Interviewer: What is the target?

Designer: A DJ-1/PfpI family protein from Actinomycetes, possibly just one domain of it. The binder is a nanobody.

Interviewer: Here is the target sequence: MPTSRSPTLDPSDYVAIVVPGGRAPEYIRNNKDAQRIVQYFFEKDRPVAATCHGPLLLAASGVLNGRTSSAYPELAVDVETAGGVFENGAAVVDGQLVTARAWPDNGPWMRAFLEVLDAAGARAAA

And the starting nanobody: QVQLVESGGGSVQAGGSLRLSCAASGSISSISLMAWFRQAPGKGREGVAVIGDGGEADDAVKGRFTISQDNAKNTLYLQMNSLKPEDTAMYYCAALMYDYADDGQIFAFTIPYWGQGTQVTVSS

The two are predicted to dock like this:
Amino acid sequence: MPTSRSPTLDPSDYVAIVVPGGRAPEYIRNNKDAQRIVQYFFEKDRPVAATCHGPLLLAASGVLNGRTSSAYPELAVDVETAGGVFENGAAVVDGQLVTARAWPDNGPWMRAFLEVLDAAGARAAA
Amino acid sequence: QVQLVESGGGSVQAGGSLRLSCAASGSISSISLMAWFRQAPGKGREGVAVIGDGGEADDAVKGRFTISQDNAKNTLYLQMNSLKPEDTAMYYCAALMYDYADDGQIFAFTIPYWGQGTQVTVSS
Repeated sequence: MPTSRSPTLDPSDYVAIVVPGGRAPEYIRNNKDAQRIVQYFFEKDRPVAATCHGPLLLAASGVLNGRTSSAYPELAVDVETAGGVFENGAAVVDGQLVTARAWPDNGPWMRAFLEVLDAAGARAAA
Repeated sequence: QVQLVESGGGSVQAGGSLRLSCAASGSISSISLMAWFRQAPGKGREGVAVIGDGGEADDAVKGRFTISQDNAKNTLYLQMNSLKPEDTAMYYCAALMYDYADDGQIFAFTIPYWGQGTQVTVSS
């Protein structure tokens, strides 16, 4: 568990984000502040991980065009409608983006995310 | 600030076992994920095992390695069994922190802390 929660994130203070699944993405995908956070990390070419329903926020943020992404398998059409290429996989890596289908994928997903994060840290050594 | 110090590396024959330790000090209550990475000569650094706040664990070596922590979360372990020559590498401990966006729906991570590594050499 995190030790505390910031009431407002300044995305420039962070090097990567994870968008988890569950019911929250159905609500947060319409939140313009959440979209702006996602867009910031894609604009800066910084790592983004998402799993299960989390890719709905990515789709709503307009960042999936031309990208390969996994998601909860029933969301393949949502990924494709957003201009992405759906891949049904446990840890789908496309550059900065690492996606997974659901909780059984968490191990491979997090290992892939950490590798992408490590590579990005080497590039961003400032 | 977090400092990580790995130990327990050494030379072992194929089929043997080693247990690596990583001592964490400083603001360790802020650590959200811990992981072991390895880097073999001429290769990129790869993730080996990861453990989170809830104790979930995963490894890339198909059950030969087991990651664990003590109850105070100030020592991370990697139990390495059935070692093979291809496991020869420098092994690194890593610690990650994150915070939440509003409503707790986006986790945001800072730069991970890394140890300096401990060498594992497996001979046939």

Where do they meet?

Designer: In sequential numbering along each chain, the nanobody's CDR3 loop pairs with the target strand from Val15 to Val18 and reaches the helices beyond. CDR1, CDR2 and the framework lie against the target helix from Asn106 to Asp118. All structures and binding outcomes here are predictions from modelling, not measurements.

Interviewer: In the first round, should I expect A101I/A108E to leave binding intact, or change it?

Designer: Change it, much for the worse in the prediction. Binder position 101 still touches target Leu9, but 108, also in CDR3, loses its packing against target Leu9 and Tyr14. The pose shifts, and Glu108 makes a backbone hydrogen bond to target Val18. A charge may suit that greasy spot poorly, though either mutation could be responsible. The starting design stays.

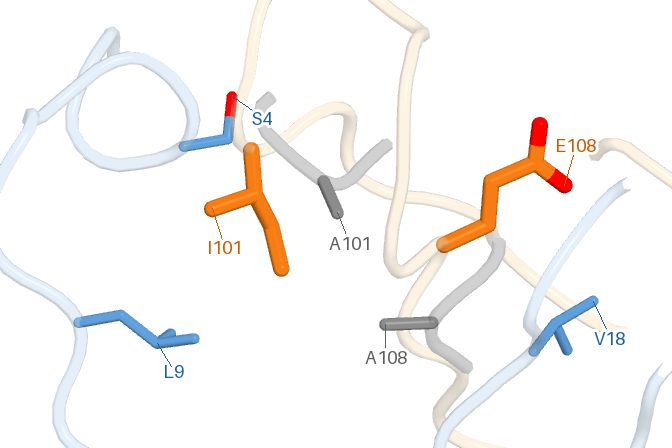
A108E and A101I near target Leu9 and Val18, with the old binder laid onto the new pose, old side chains gray, new ones orange and target residues blue. In every panel, a dashed line is a polar contact in that particular model; the text follows the consensus of the predictions, so the two can differ.

Interviewer: Does I111P make the binder stickier?

Designer: Yes, it's predicted to be stickier, and becomes the best design so far. This CDR3 position touches target Val15 before and after, while binder Phe37 gains contact with target Asp118, and binder Leu96 with target Leu117. Proline restricts the backbone, so it may hold the loop in a helpful shape.

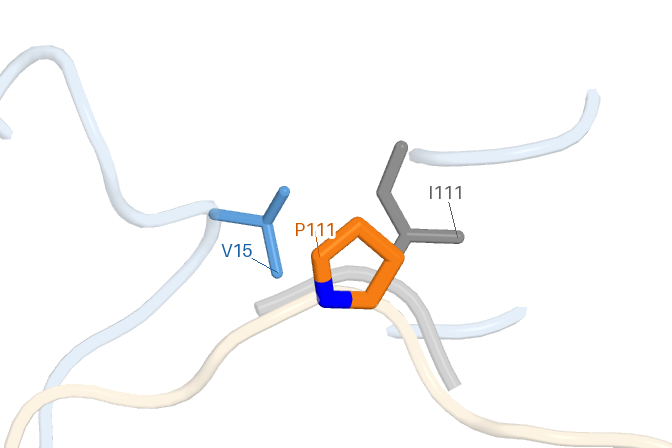
I111P beside target Val15.

Interviewer: What's the verdict on E56Y/G104L/F107Y?

Designer: Favourable: predicted binding improves, and all three carry forward. In CDR2, Glu56 has no stable contact, whereas tyrosine lies against target Asn106 and Met110. In CDR3, leucine reaches target Asp33 and Ala34, where glycine has no steady partner. Binder Tyr107 keeps phenylalanine's backbone bond to target Val18 and its packing on Pro20. The newly covered surface probably helps, but no single mutation can take the credit.

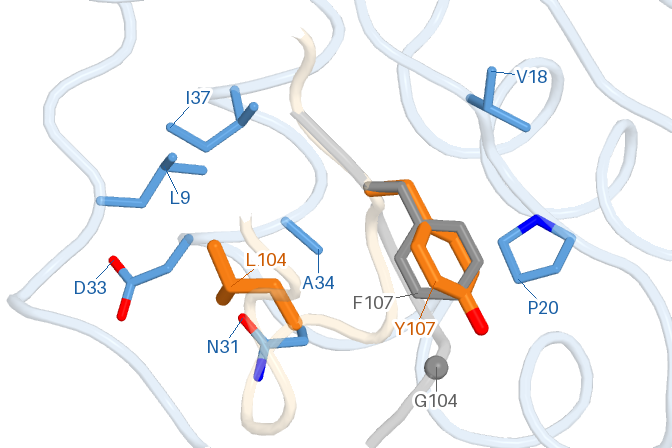
F107Y and G104L among target Val18, Pro20, Asp33 and Ala34.

Interviewer: Should I expect V50I/Y56S/D102Q to change binding?

Designer: Yes, for the worse, the model says. In CDR2, the small serine gives up tyrosine's contacts with target Asn106 and Met110. Ile50 keeps target Leu114 but trades Gly107 and Arg111 for Met110. Binder position 102 has no steady partner either way. Losing the ring is a plausible cause, and the set is dropped.

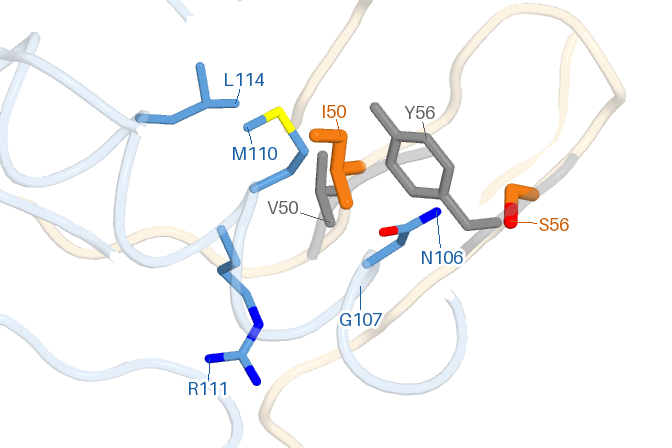
V50I and Y56S facing target Asn106, Met110, Arg111 and Leu114.

Interviewer: Does L96K make it stickier?

Designer: No, far less sticky by prediction, so leucine stays. At the base of CDR3, it rests on target Leu114 and Leu117. With lysine, the model can't place the binder reliably, so there are no new contacts to interpret. I infer that a charge is costly against those leucines.

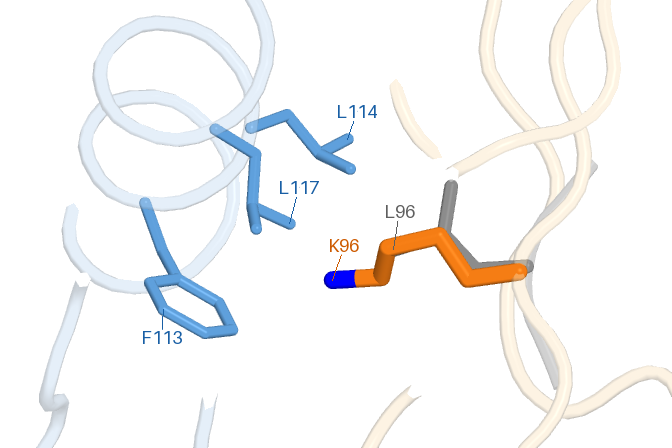
L96K near target Phe113, Leu114 and Leu117.

Interviewer: What's the verdict on L96R?

Designer: Unfavourable, with much weaker predicted binding, so it's discarded. Arginine still touches target Leu117 but loses Leu114, and binder Pro112 also comes away from Leu117. Like lysine, it brings a charged tip that prefers water to a hydrophobic patch.

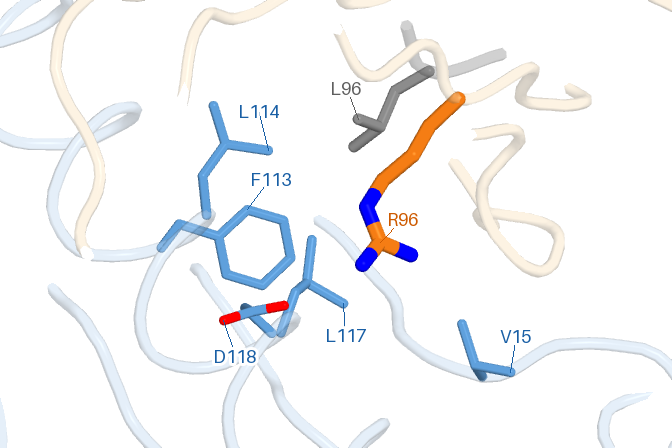
L96R near target Leu114, Leu117 and Asp118.

Interviewer: Should I expect L104Y/P112V to leave binding intact?

Designer: No, expect it to weaken, and neither CDR3 mutation is kept. Tyr104 adds target Leu9 and Ile37 to Asp33 and Ala34. Val112 leaves target Leu117 and makes backbone bonds to Ala122 and Ala124 in the target's tail. But binder Arg45 now sits near target Arg123, a like charge, and binder Phe37, Gln105 and Ile106 each lose a contact. Those costs may outweigh the gains.

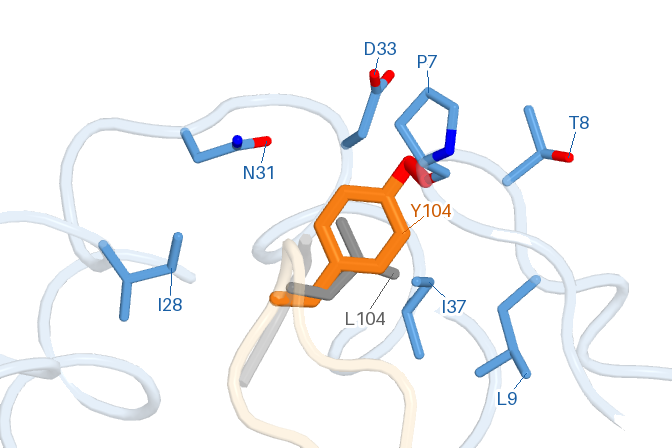
L104Y among target Leu9, Asp33 and Ile37.

Interviewer: Does L96F make it stickier?

Designer: No, about equally sticky in the model, so leucine remains. Phenylalanine covers the same target Leu114 and Leu117. Binder Phe109 gains target Leu117, while binder Ile106 loses target Ala34. This patch seems to accept an uncharged ring as readily as a branched chain.

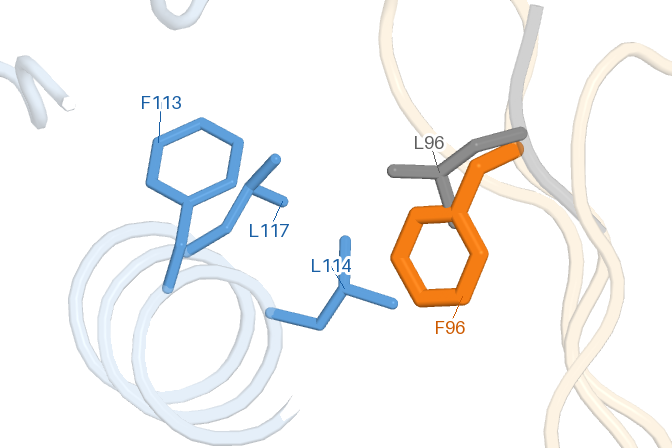
L96F against target Leu114 and Leu117.

Interviewer: What's the verdict on D58S/L104I/Q105I?

Designer: Unfavourable: computed binding weakens, and the set is dropped. In CDR2, Asp58 forms a salt bridge with target Arg111 and rests on Gly107 and Pro108; serine only grazes the arginine. In CDR3, Ile104 adds target Ile37 and Ile105 adds target Pro20. That extra packing may not repay the lost charge pair and several contacts lost elsewhere.

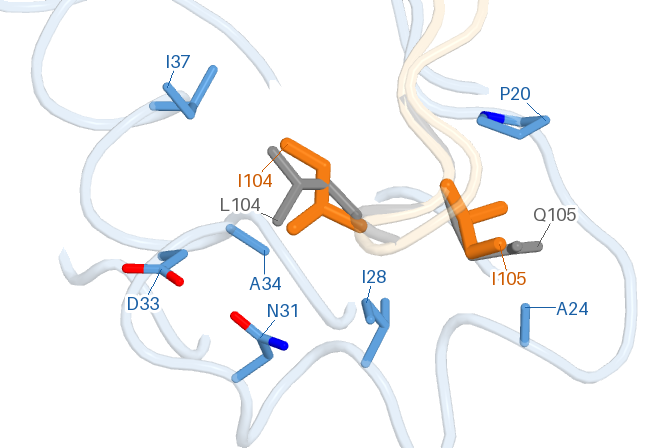
L104I and Q105I near target Pro20, Ile28, Ala34 and Ile37.

Interviewer: Should I expect L33Y/Y100I/I106M to change binding?

Designer: Yes, for the worse in the prediction, so none is kept. In CDR1, Tyr33 retains target Met110 but loses Leu114. In CDR3, Met106 retains target Ile17, Ala34 and Ile37 but loses Leu57, and position 100 gives up a faint touch on target Ser4. Binder Leu96 also leaves target Leu117. Thinner hydrophobic packing is a likely explanation.

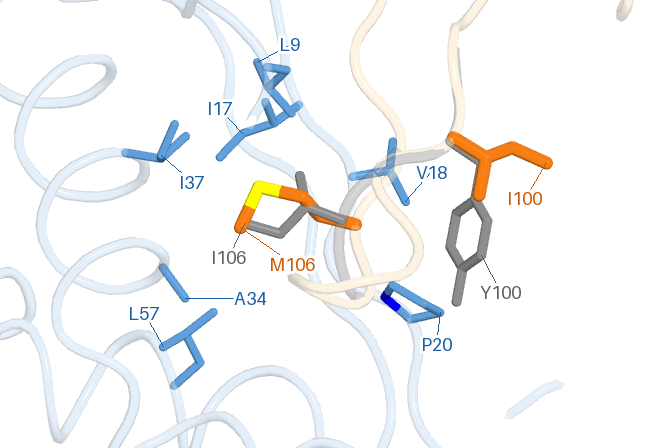
I106M and Y100I, with target Ile17, Ala34, Ile37 and Leu57.

Interviewer: Does D58W/F109V make it stickier?

Designer: No, it's modelled as less sticky and set aside. Binder Trp58 lies against target Pro108 and Arg111 but cannot form the salt bridge. In CDR3, Val109 keeps the backbone bonds to target Val15 and Ala16, yet its shorter side chain no longer reaches Val18. Binder Val50 also loses target Arg111 and Leu114. Either mutation could be to blame.

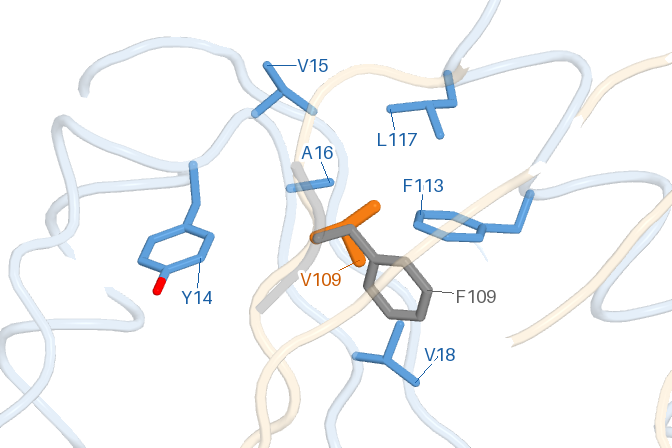
F109V beside target Val15, Ala16, Val18 and Phe113.

Interviewer: What's the verdict on I106L?

Designer: Neutral. Predicted binding is about unchanged, and isoleucine stays. Of target Ile17, Ala34, Ile37 and Leu57, leucine keeps only Ile17. Binder Leu104 picks up target Ile37, perhaps compensating, but the contacts don't fully explain why the loss costs so little.

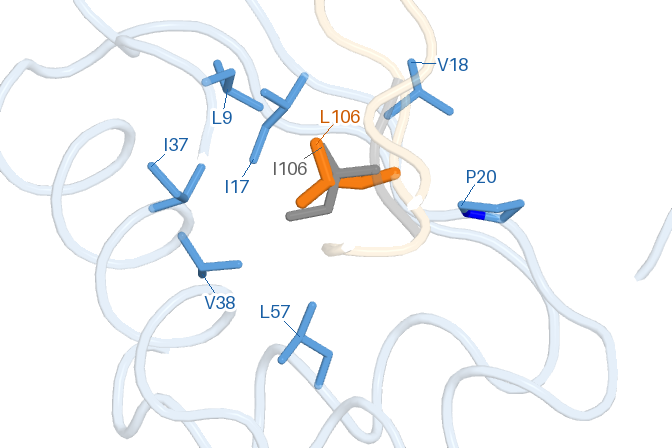
I106L near target Ile17, Ile37 and Leu57.

Interviewer: Should I expect D58A/A108L to leave binding intact?

Designer: No, the prediction is weaker binding, so both are dropped. Binder Leu108 adds target Ile17 to Leu9 and Tyr14, but binder Ala58 only brushes target Arg111, and binder Phe37, Val50 and Tyr56 each shed a contact. Every variant lacking Asp58 so far fares worse, which suggests its salt bridge matters, although each carries other mutations.

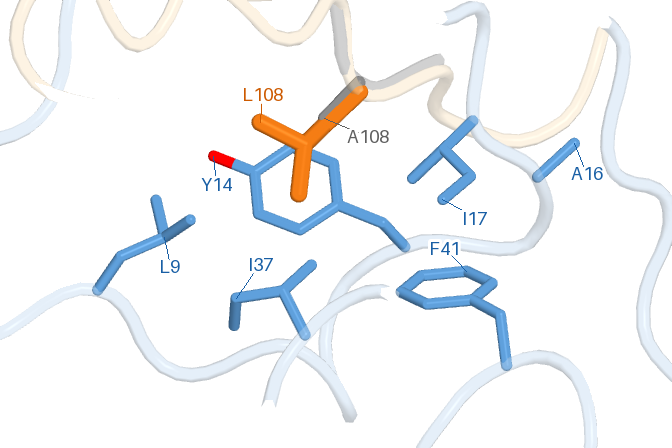
A108L among target Leu9, Tyr14 and Ile17.

Interviewer: Does L33M/P111D make it stickier?

Designer: No, computed binding is about the same, and the pair isn't adopted. Binder Met33 covers target Met110 and Leu114, as leucine does. Binder Asp111 hardly meets target Val15, where proline packs, and binder Leu96 loses target Leu117. So proline doesn't appear essential, at least alongside this methionine.

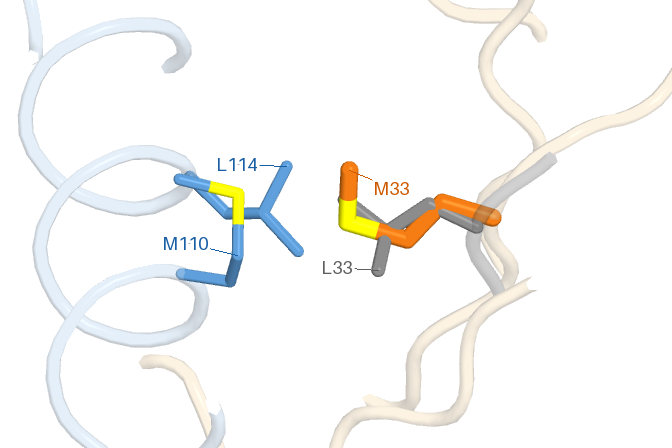
L33M against target Met110 and Leu114.

Interviewer: What's the verdict on L96Y/F109Y?

Designer: Favourable: predicted binding improves, making this the best design so far. Binder Tyr96 keeps target Leu114 and Leu117. Binder Tyr109 keeps the backbone bonds to target Val15 and Ala16 and the packing on Ala16, Val18 and Phe113. Binder Pro112 loses target Leu117. Both rings preserve hydrophobic cover, but the contacts don't explain the gain or say which mutation supplies it.

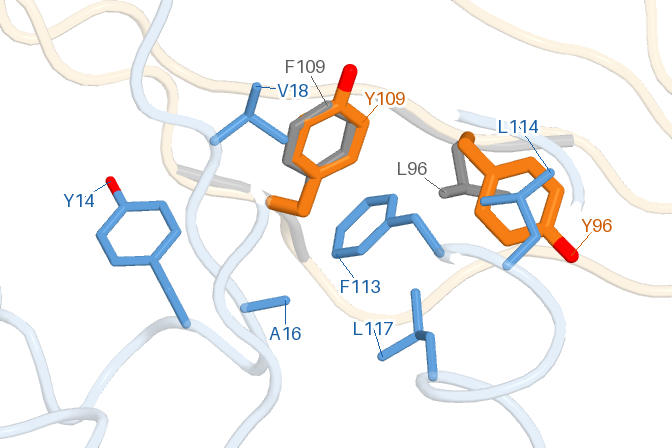
F109Y and L96Y near target Val18, Phe113, Leu114 and Leu117.

Interviewer: Should I expect A35V/D103Y to change binding?

Designer: Yes, sharply for the worse in the model, and both are rejected. Ala35 in CDR1 just skims target Leu114, and Asp103 in CDR3 rests on target Ser6 and Pro7. The variant has no trustworthy pose. Both replacements are bulkier and might crowd the interface or disturb the binder's own structure, but that is conjecture.

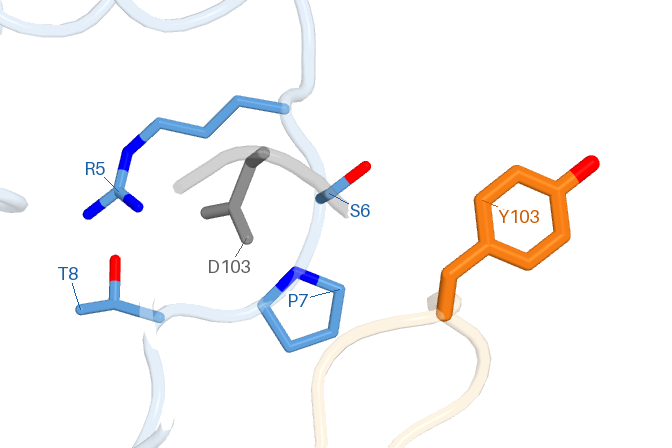
D103Y near target Ser6 and Pro7, with the variant laid onto the earlier design's pose.

Interviewer: Which design is best overall?

Designer: The one carrying L33 unchanged, with E56Y/L96Y/G104L/F107Y/F109Y/I111P. Its modelled interface is confident, and it is predicted to bind far better than the start.

Its sequence is: QVQLVESGGGSVQAGGSLRLSCAASGSISSISLMAWFRQAPGKGREGVAVIGDGGYADDAVKGRFTISQDNAKNTLYLQMNSLKPEDTAMYYCAAYMYDYADDLQIYAYTPPYWGQGTQVTVSS

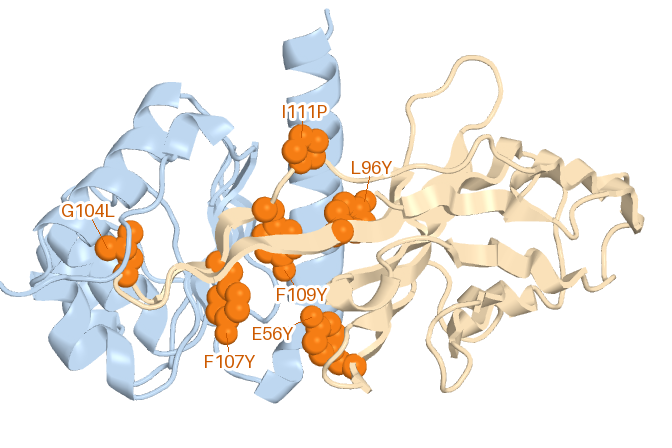
The whole final complex, with the target pale blue, the binder pale orange and side chains that differ from the start as orange spheres.

Interviewer: What does this target want from a binder?

Designer: The predictions favour a CDR3 that pairs with the target strand through the backbone of binder residues 107 and 109, with rings at both. Around them, they favour proline at binder 111, leucine at 104, isoleucine or leucine at 106, and alanine retained at 108.

Along the target helix, they favour an uncharged, bulky residue at binder 96, with tyrosine in the best design, leucine or methionine at 33, and tyrosine at 56. Keep the salt bridges from binder Asp58 to target Arg111 and from binder Arg45 to target Asp118.

The clearest thing to avoid is positive charge at binder 96, against target Leu114 and Leu117. Evidence from combined mutations also cautions against glutamate at binder 108, shrinking 56 or 109, and enlarging 35 and 103 together. Extra packing in one place often fails to improve predicted binding when established contacts are lost in another.